Substitutions in an antibody Fv against Acidianus Cas2

The target was the CRISPR-associated endoribonuclease Cas2 from Acidianus.

Target sequence: MIYVVVYDITDNLVRGRVADFLRSKGLKRIQYSVFSGELSSSQLKDVESGLWMITRRKKKLDLGERLSILIFPLTNNQFDQRIFIGLGKENGGEGEEILW

Starting Fv, numbered sequentially along each chain: VH: QVQLTESGPGLVAPSQSLSITCTVSGFSLTDYVVHWVRQPPGKGLEWLVVIDSDGDSDYNSALKSRLSISKDNSKSQVFLKMNSLQTDDTAMYYCARDFGMDYWGQGTTLTVSS VL: DIELTQSPATLSVTPGDSVSLSCRASQSIADLLHWYQQKSHESPRLLIKYADVLQSGIPSRFSGSGSGTDFTLSINSVETEDFGMYFCQQSAPDTYTFGGGTKLEIK

Predicted starting complex, target first:
Amino acid sequence: MIYVVVYDITDNLVRGRVADFLRSKGLKRIQYSVFSGELSSSQLKDVESGLWMITRRKKKLDLGERLSILIFPLTNNQFDQRIFIGLGKENGGEGEEILW
Amino acid sequence: QVQLTESGPGLVAPSQSLSITCTVSGFSLTDYVVHWVRQPPGKGLEWLVVIDSDGDSDYNSALKSRLSISKDNSKSQVFLKMNSLQTDDTAMYYCARDFGMDYWGQGTTLTVSS
Amino acid sequence: DIELTQSPATLSVTPGDSVSLSCRASQSIADLLHWYQQKSHESPRLLIKYADVLQSGIPSRFSGSGSGTDFTLSINSVETEDFGMYFCQQSAPDTYTFGGGTKLEIK
């Protein structure tokens, strides 16, 4: 199953940890705060547990702070039907590095 | 090519302060966190402090009262200050990059001795 | 603070043996555990991120497993260049603790 992980995190340390973790788990960055890739059920559990541990540092949000992660399950067909609108190449599978 | 290089005074008397510098190349301090880690002779590794891309920091709680970290992004330098040095602060001091510390400097030796 | 306990403290083996090094956390750290090798007079070298992600340039005879509190570094068919110290390190939110290390030495 393809999973699309979307996060909105203001704390730079936490955001950096999330990005490094997702990339290390084999997900590809497709937008600044969006990763996607194929995960088994056991790999998804590992991703969820790791993300929970990384984010539990924040016990309370100050005014203007954000901390959220959404994970959407998709079939391969649903993911392939995605519409890209942009001025460059879509980042999926191209090998370009995005550091954010 | 990613590189980190530590520099420091080598020998310092007890009760004085340490200032050591990590100079980085091949990456920007605005994109990566940097840690300081020390290793006493013949002993294990002890994490000291991290500074993130925005300059926020987290410290080893046991040493927090004696440690201070800062950086200069334009000079690609990270600075560690440690106060009230004692002989058991004698160690190799390393800087290292990222959350799995994927790149390490060669280390700089600090000896605290009369 | 989270404590990491590595066992055994010393492991004596013959080249060609397969070995497992243990790291145990005092509380769950999910899979936020990393493994390092340190040879004599060298800086530590990252082998494995996040329990089981082998790093680029590290021989495939190295592997990691575990989650929660119990973690293992495995070396299939130890080579002479593998002797040295091995450290685990956690990156859970509050601290970056290292284990005490396991010395891998020639029997």

All structures and changes in binding described here came from computation, and none was measured.

1. Heavy F99D made predicted affinity fall sharply relative to the starting design, which served as the first template. Phe99, in CDR-H3, had lain against target Leu13, Gly16, Arg17 and Asp20. The variant could not be placed with confidence, so its contacts were unknown. The substitution probably removed a broad packing surface while bringing a negative charge near target Asp20.

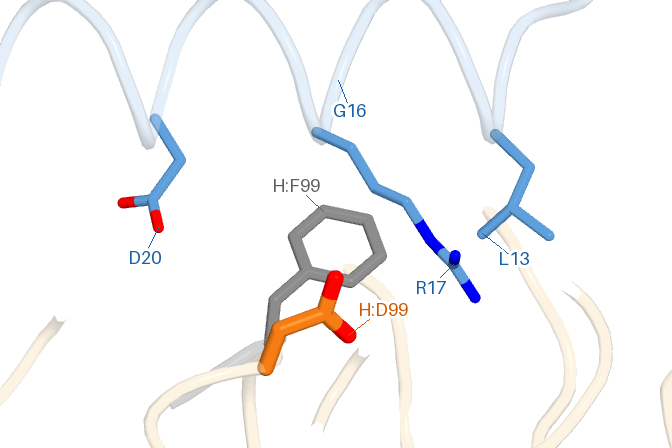
Heavy F99D is overlaid on the template's pose, with the old side chain gray, the new one orange, and target Leu13, Gly16, Arg17 and Asp20 blue. Throughout, dashed lines are the polar contacts of just the one model drawn; the text counts only contacts that most of the models share.

2. Light A92Y was strongly disfavored by the calculation. The small Ala92 of CDR-L3 had rested on target Met53, and no reliable binding mode emerged with tyrosine. A plausible reading was that a space suited to a methyl group could not take an aromatic ring.

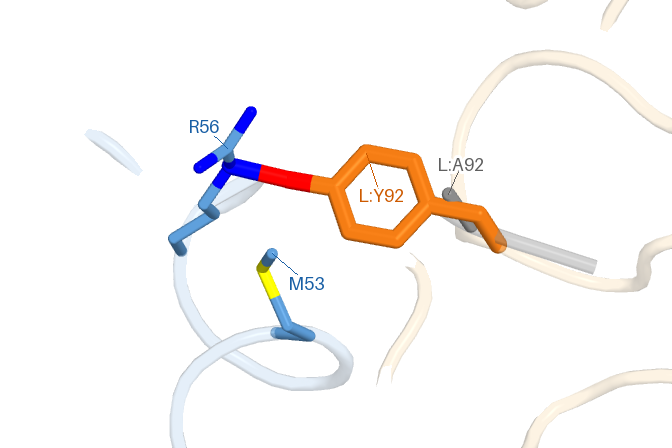
Light A92Y is shown beside target Met53 and Arg56.

3. Heavy D54G was predicted to destabilize the complex greatly. Asp54, in CDR-H2, had packed against target Asn12 and hydrogen-bonded to it, whereas the variant's placement was uncertain. Glycine has no side chain to make that bond, which may have mattered in this template.

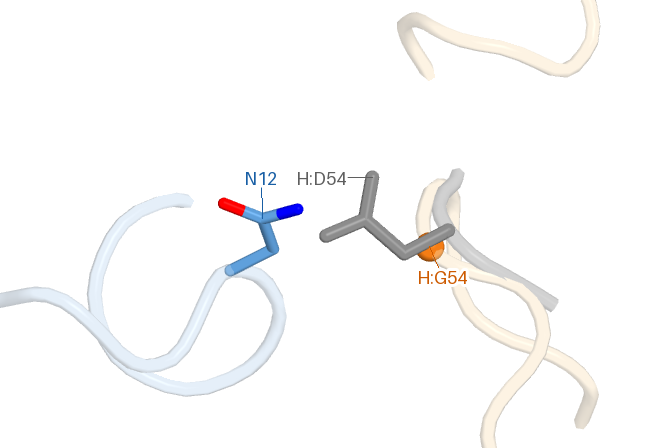
Heavy D54G is superimposed on the template's pose near target Asn12.

4. Light D52W left predicted affinity about the same, and the template was kept. In CDR-L2, the salt bridge from Asp52 to target Lys25 gave way to tryptophan packing against the same residue. Lysine offers a hydrocarbon stem as well as a charged tip, so one kind of contact may have compensated for the other.

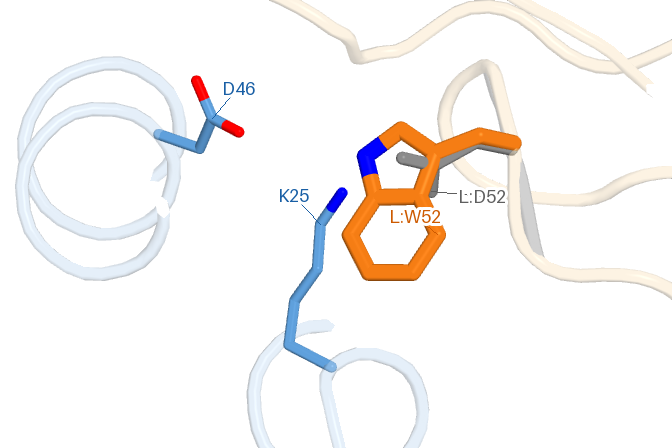
Light D52W appears with target Lys25 and Asp46.

5. With light P93L, predicted affinity fell. Pro93 of CDR-L3 had packed against target Met53, Arg56 and Arg57, while leucine made only a backbone hydrogen bond to Arg57. The compact proline ring probably fitted this surface, or shaped the loop, in a way that a flexible hydrophobic side chain could not.

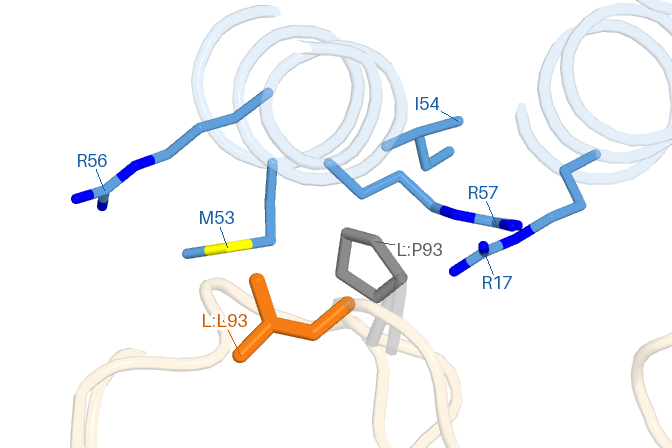
Light P93L is drawn with target Arg17, Met53, Ile54, Arg56 and Arg57.

6. Light K49I was heavily disfavored by the calculation. Although a framework residue, Lys49 had reached the interface to form a salt bridge with target Asp20. The variant gave no dependable pose, but isoleucine cannot pair with a carboxylate, and the loss of that pairing was a likely cause.

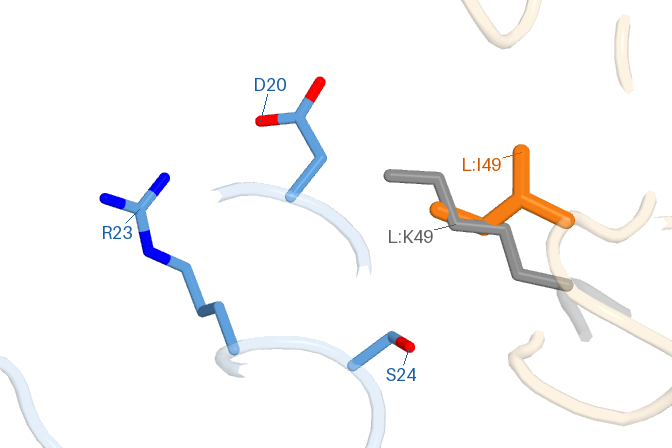
Light K49I is shown near target Asp20, Arg23 and Ser24.

7. Light Y96W raised predicted affinity, and this variant became the template. Tyr96, in CDR-L3, had both packed against target Arg17 and hydrogen-bonded to it. Tryptophan kept only the packing. Its larger, electron-rich ring may have been a better partner for the positively charged arginine, enough to outweigh the lost bond.

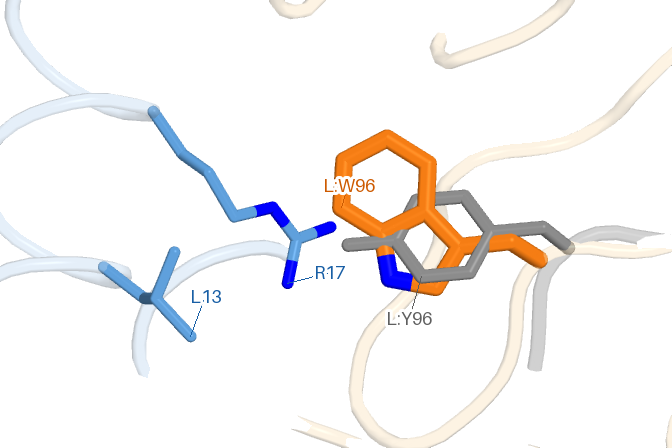
Light Y96W appears beside target Leu13 and Arg17.

8. Heavy F99P was predicted to destabilize the complex. Proline still met target Gly16 and Arg17 and reached target Leu99, but lost the phenylalanine's contacts with Leu13 and Asp20. Nearby, heavy Val33 replaced heavy Val50 and Asp52 against target Leu13, and a backbone hydrogen bond from heavy Thr30 replaced the bond from heavy Asp54 to target Asn12. That aspartate also came close to the like-charged target Asp11. The rearrangement apparently did not make up for the missing aromatic ring.

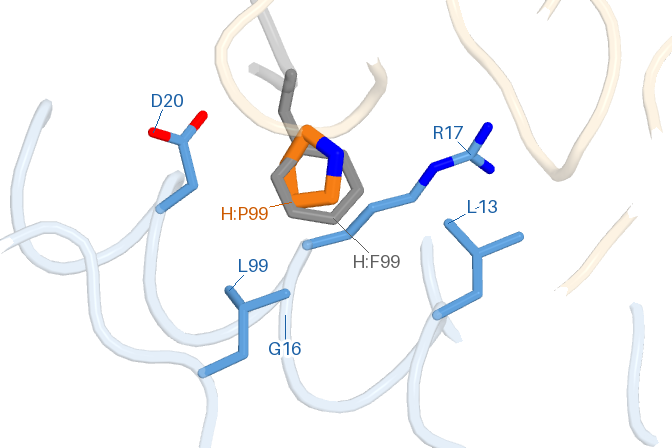
Heavy F99P is drawn with target Leu13, Gly16, Arg17, Asp20 and Leu99.

9. Light D31Q was favored by the calculation and joined light Y96W in the template. In CDR-L1, Asp31 had formed a salt bridge with target Lys25. Glutamine hydrogen-bonded to that lysine and also packed against target Asp46, suggesting that a neutral amide suited a site flanked by both charges. In the heavy chain, Asp52 and Ser53 took over hydrogen bonding to target Asn12 from Asp54, and Val50 left target Leu13, so the gain may not have been wholly local.

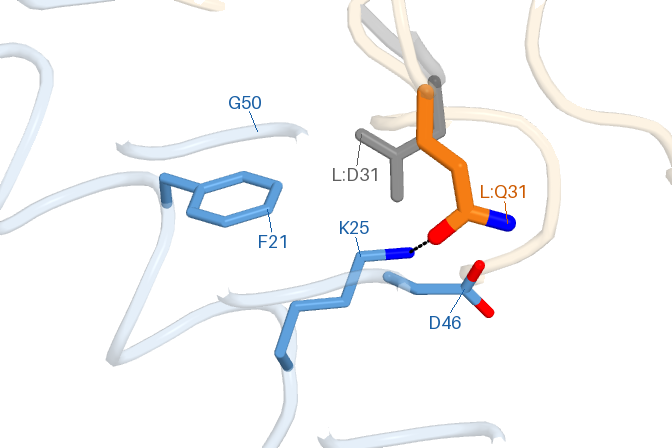
Light D31Q is shown among target Phe21, Lys25, Asp46 and Gly50.

10. Heavy S53T + heavy G100W + light S28T caused a large fall in predicted affinity. Heavy Trp100 packed against target Asp20, which glycine had only grazed, but heavy positions 52 and 53 both lost their hydrogen bonds to target Asn12. Light position 28 stayed at the fringe of target Met53, and light Ser67 gained a hydrogen bond to target Asp46. The lost bonds or crowding near Asp20 could have been responsible, but the substitutions were not separated.

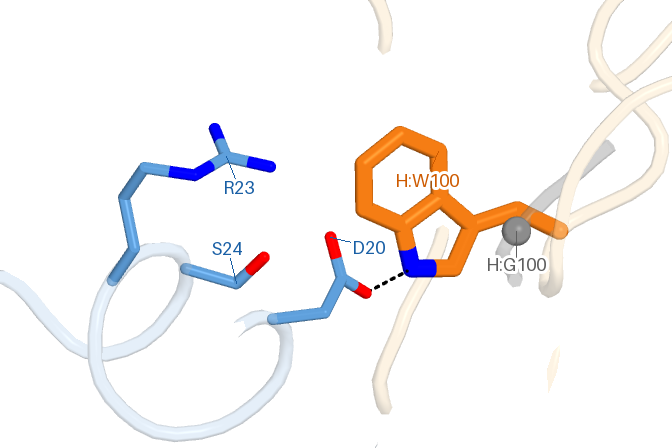
Heavy G100W appears with target Asp20, Arg23 and Ser24.

11. Heavy Y32F was essentially neutral in the calculation and was not carried forward. Neither ring at this CDR-H1 position made a lasting contact with the target, consistent with the hydroxyl group contributing little to the interface.

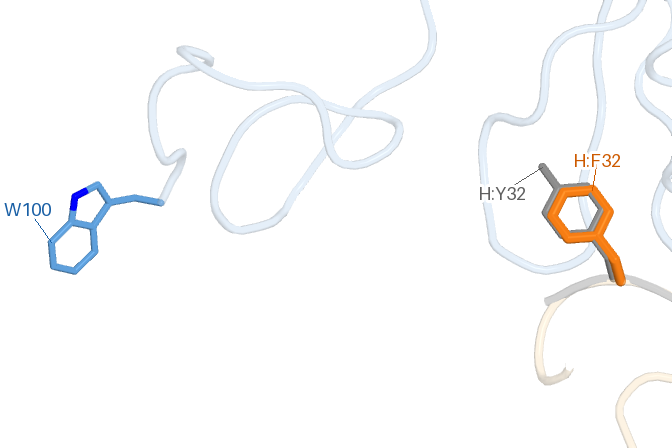
Heavy Y32F is drawn with target Trp100.

12. Heavy Y32N + heavy D54G + light S91D was predicted to stabilize the complex, and all three substitutions entered the template. In CDR-L3, Ser91 had made a backbone hydrogen bond to target Arg17, whereas Asp91 packed against it and formed a salt bridge. Heavy Asn32 made no steady contact, Gly54 only brushed target Asn12, and heavy Asp52 and Ser53 lost their bonds to that residue. Heavy Val33 and light Trp96 gained packing on target Leu13, as did light Val53 on target Ser24. The salt bridge was an attractive explanation, though no variant isolated it. Heavy D54G, so costly in variant 3, may have been tolerated because Asp54 had already lost its hydrogen bond, or because the other substitutions compensated.

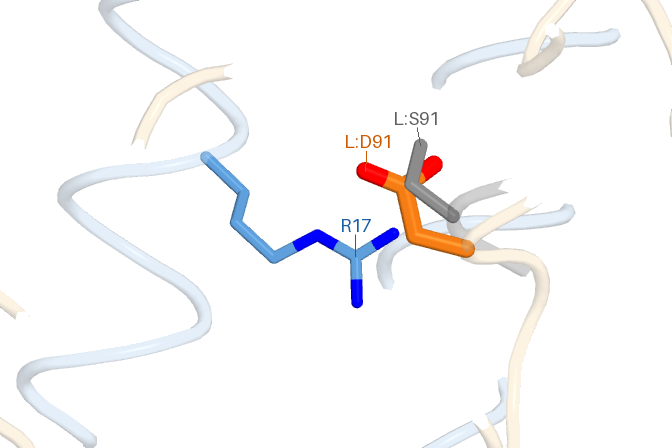
Light S91D is shown next to target Arg17.

13. Heavy D52H + heavy S53A + light P93D was strongly disfavored by the calculation. The Fv shifted: heavy position 52 moved from near target Asp11 onto Lys28, and heavy position 53 from the edge of target Asn12 toward Ser24 and Gly26. Light Asp93 lost the proline's packing on target Met53 and Arg57 and merely skimmed Asn91. Packing by heavy Val33 and light Trp96 on target Leu13, and by light Asp91 on target Arg17, also disappeared. So broad a change could not be assigned to one substitution.

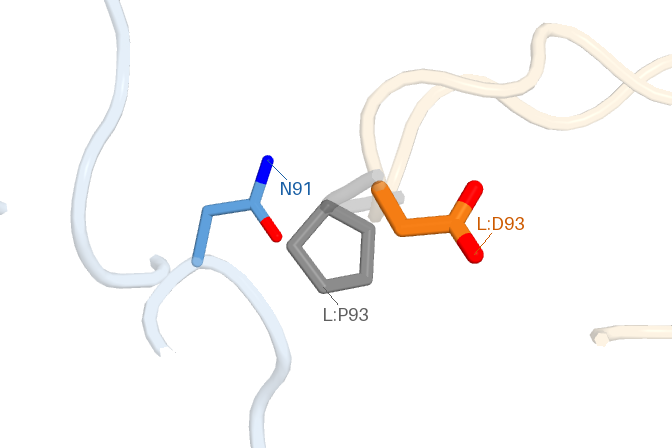
Light P93D appears near target Asn91, with the template overlaid on the variant's pose.

14. Light K49N lowered predicted affinity. The salt bridge to target Asp20 was lost, and the shorter, neutral asparagine scarcely reached Asp20 or Ser24. Since isoleucine had also been disfavored here, the position seemed to need lysine's charge and length, with polarity alone being insufficient.

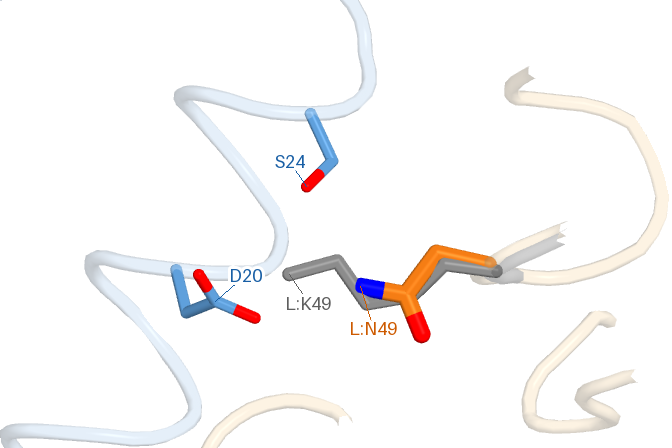
Light K49N is drawn beside target Asp20 and Ser24.

15. For heavy D52S + heavy G54E + light V53I, predicted affinity fell steeply. Heavy Ser52 removed a like-charge approach to target Asp11 and made no lasting contact of its own. Heavy Glu54 gained packing and a hydrogen bond with target Asn12, and light Ile53 rested on target Ser24 as valine had. These contacts looked harmless or helpful and did not explain the result.

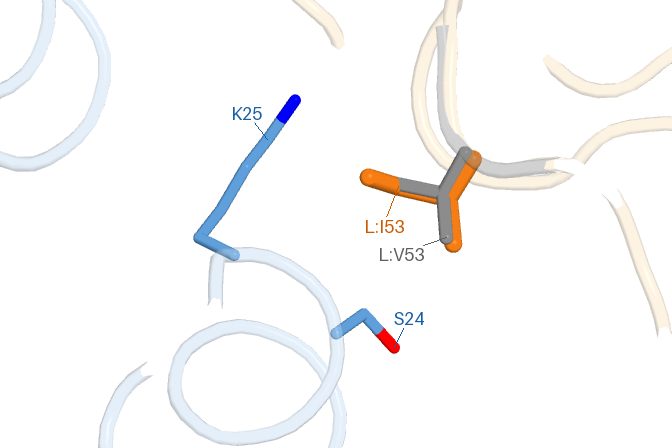
Light V53I is shown with target Ser24 and Lys25.

16. Light Y50N + light P93E + light T95W was predicted to destabilize the complex severely. Tyr50 of CDR-L2 had hydrogen-bonded to target Asp20 and lain across Asp20, Phe21 and Ser24. Asparagine kept the Phe21 contact and a backbone hydrogen bond to target Lys25, and bonded to Ser24, but no longer engaged Asp20. Light Glu93 exchanged packing on target Met53 and Arg57 for a faint contact with Arg17, while light Trp95 lost threonine's marginal contact with Arg57. Reduced packing in two loops probably contributed.

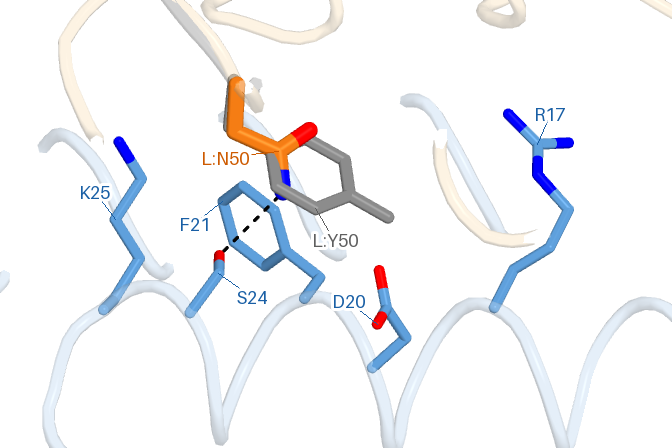
Light Y50N, from the triple variant, appears with target Arg17, Asp20, Phe21, Ser24 and Lys25.

17. Light Y50N alone was disfavored by the calculation, though less than the preceding combination. Asparagine made the same contacts as in that variant, so its hydrogen bond to target Ser24 apparently could not replace tyrosine's broad packing and bond to Asp20. The comparison also suggested that light P93E, T95W or both had added to the earlier loss.

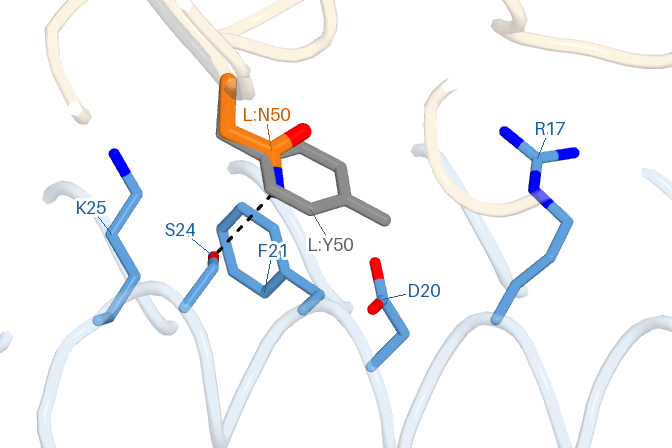
Light Y50N alone is drawn with target Arg17, Asp20, Phe21, Ser24 and Lys25.

18. Heavy G54F + light L32M + light Y50F lowered predicted affinity sharply. Heavy Phe54 packed against target Asn12, and light Met32 added target Gly50 to leucine's contacts with Phe21, Met53 and Ile54. Light Phe50 preserved tyrosine's packing and backbone bond but lost the hydrogen bond to target Asp20, and light Asp91 stopped packing on target Arg17. The missing hydroxyl was a plausible cause, in line with variant 17, although the other substitutions could not be excluded.

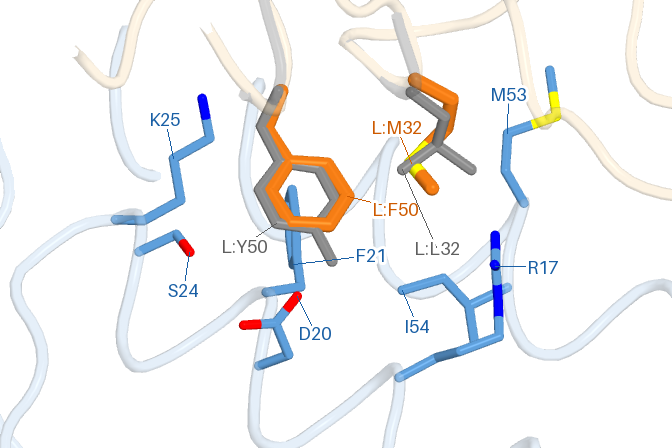
Light Y50F and L32M are shown with target Arg17, Asp20, Phe21, Ser24, Lys25, Met53 and Ile54.

The best design overall was variant 12, which carried heavy Y32N + D54G and light D31Q + S91D + Y96W. Its predicted affinity was far above that of the starting design, and its interface was modelled with confidence.

Final sequence: VH: QVQLTESGPGLVAPSQSLSITCTVSGFSLTDNVVHWVRQPPGKGLEWLVVIDSGGDSDYNSALKSRLSISKDNSKSQVFLKMNSLQTDDTAMYYCARDFGMDYWGQGTTLTVSS VL: DIELTQSPATLSVTPGDSVSLSCRASQSIAQLLHWYQQKSHESPRLLIKYADVLQSGIPSRFSGSGSGTDFTLSINSVETEDFGMYFCQQDAPDTWTFGGGTKLEIK

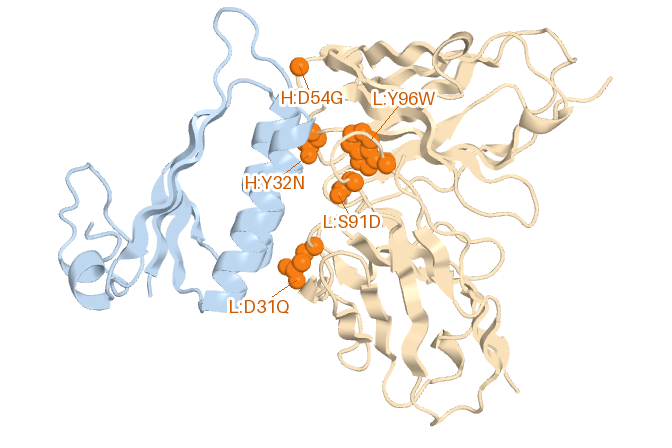
The whole final complex is shown with the target pale blue, the binder pale orange, and side chains that differ from the start as orange spheres.

On this mostly helical site, the predictions favored aromatic packing and complementary charges around target Arg17 and Asp20. Heavy Phe99 covered both, light Lys49 paired with Asp20, and light Tyr50 gave it a ring and a hydrogen bond. Tryptophan was preferred to tyrosine at light 96 and ended up on target Leu13, as did heavy Val33. Light Asp91 paired with target Arg17, although it was favored only as part of a combination.

The patch around target Phe21, Met53 and Ile54 was served by compact nonpolar residues: light Leu32, Ala92 and Pro93. Near target Lys25 and Asp46, the calculation preferred neutral glutamine to aspartate at light 31, while light 52 accepted either aspartate or tryptophan.

The predictions argued against replacing the rings at heavy 99 and light 50 with small side chains, removing the charge at light 49, putting a bulky residue at light 92, or giving up proline at light 93. Contacts from CDR-H2 to target Asn12 seemed to matter only in some templates, and adding contacts there or elsewhere did not reliably raise predicted affinity.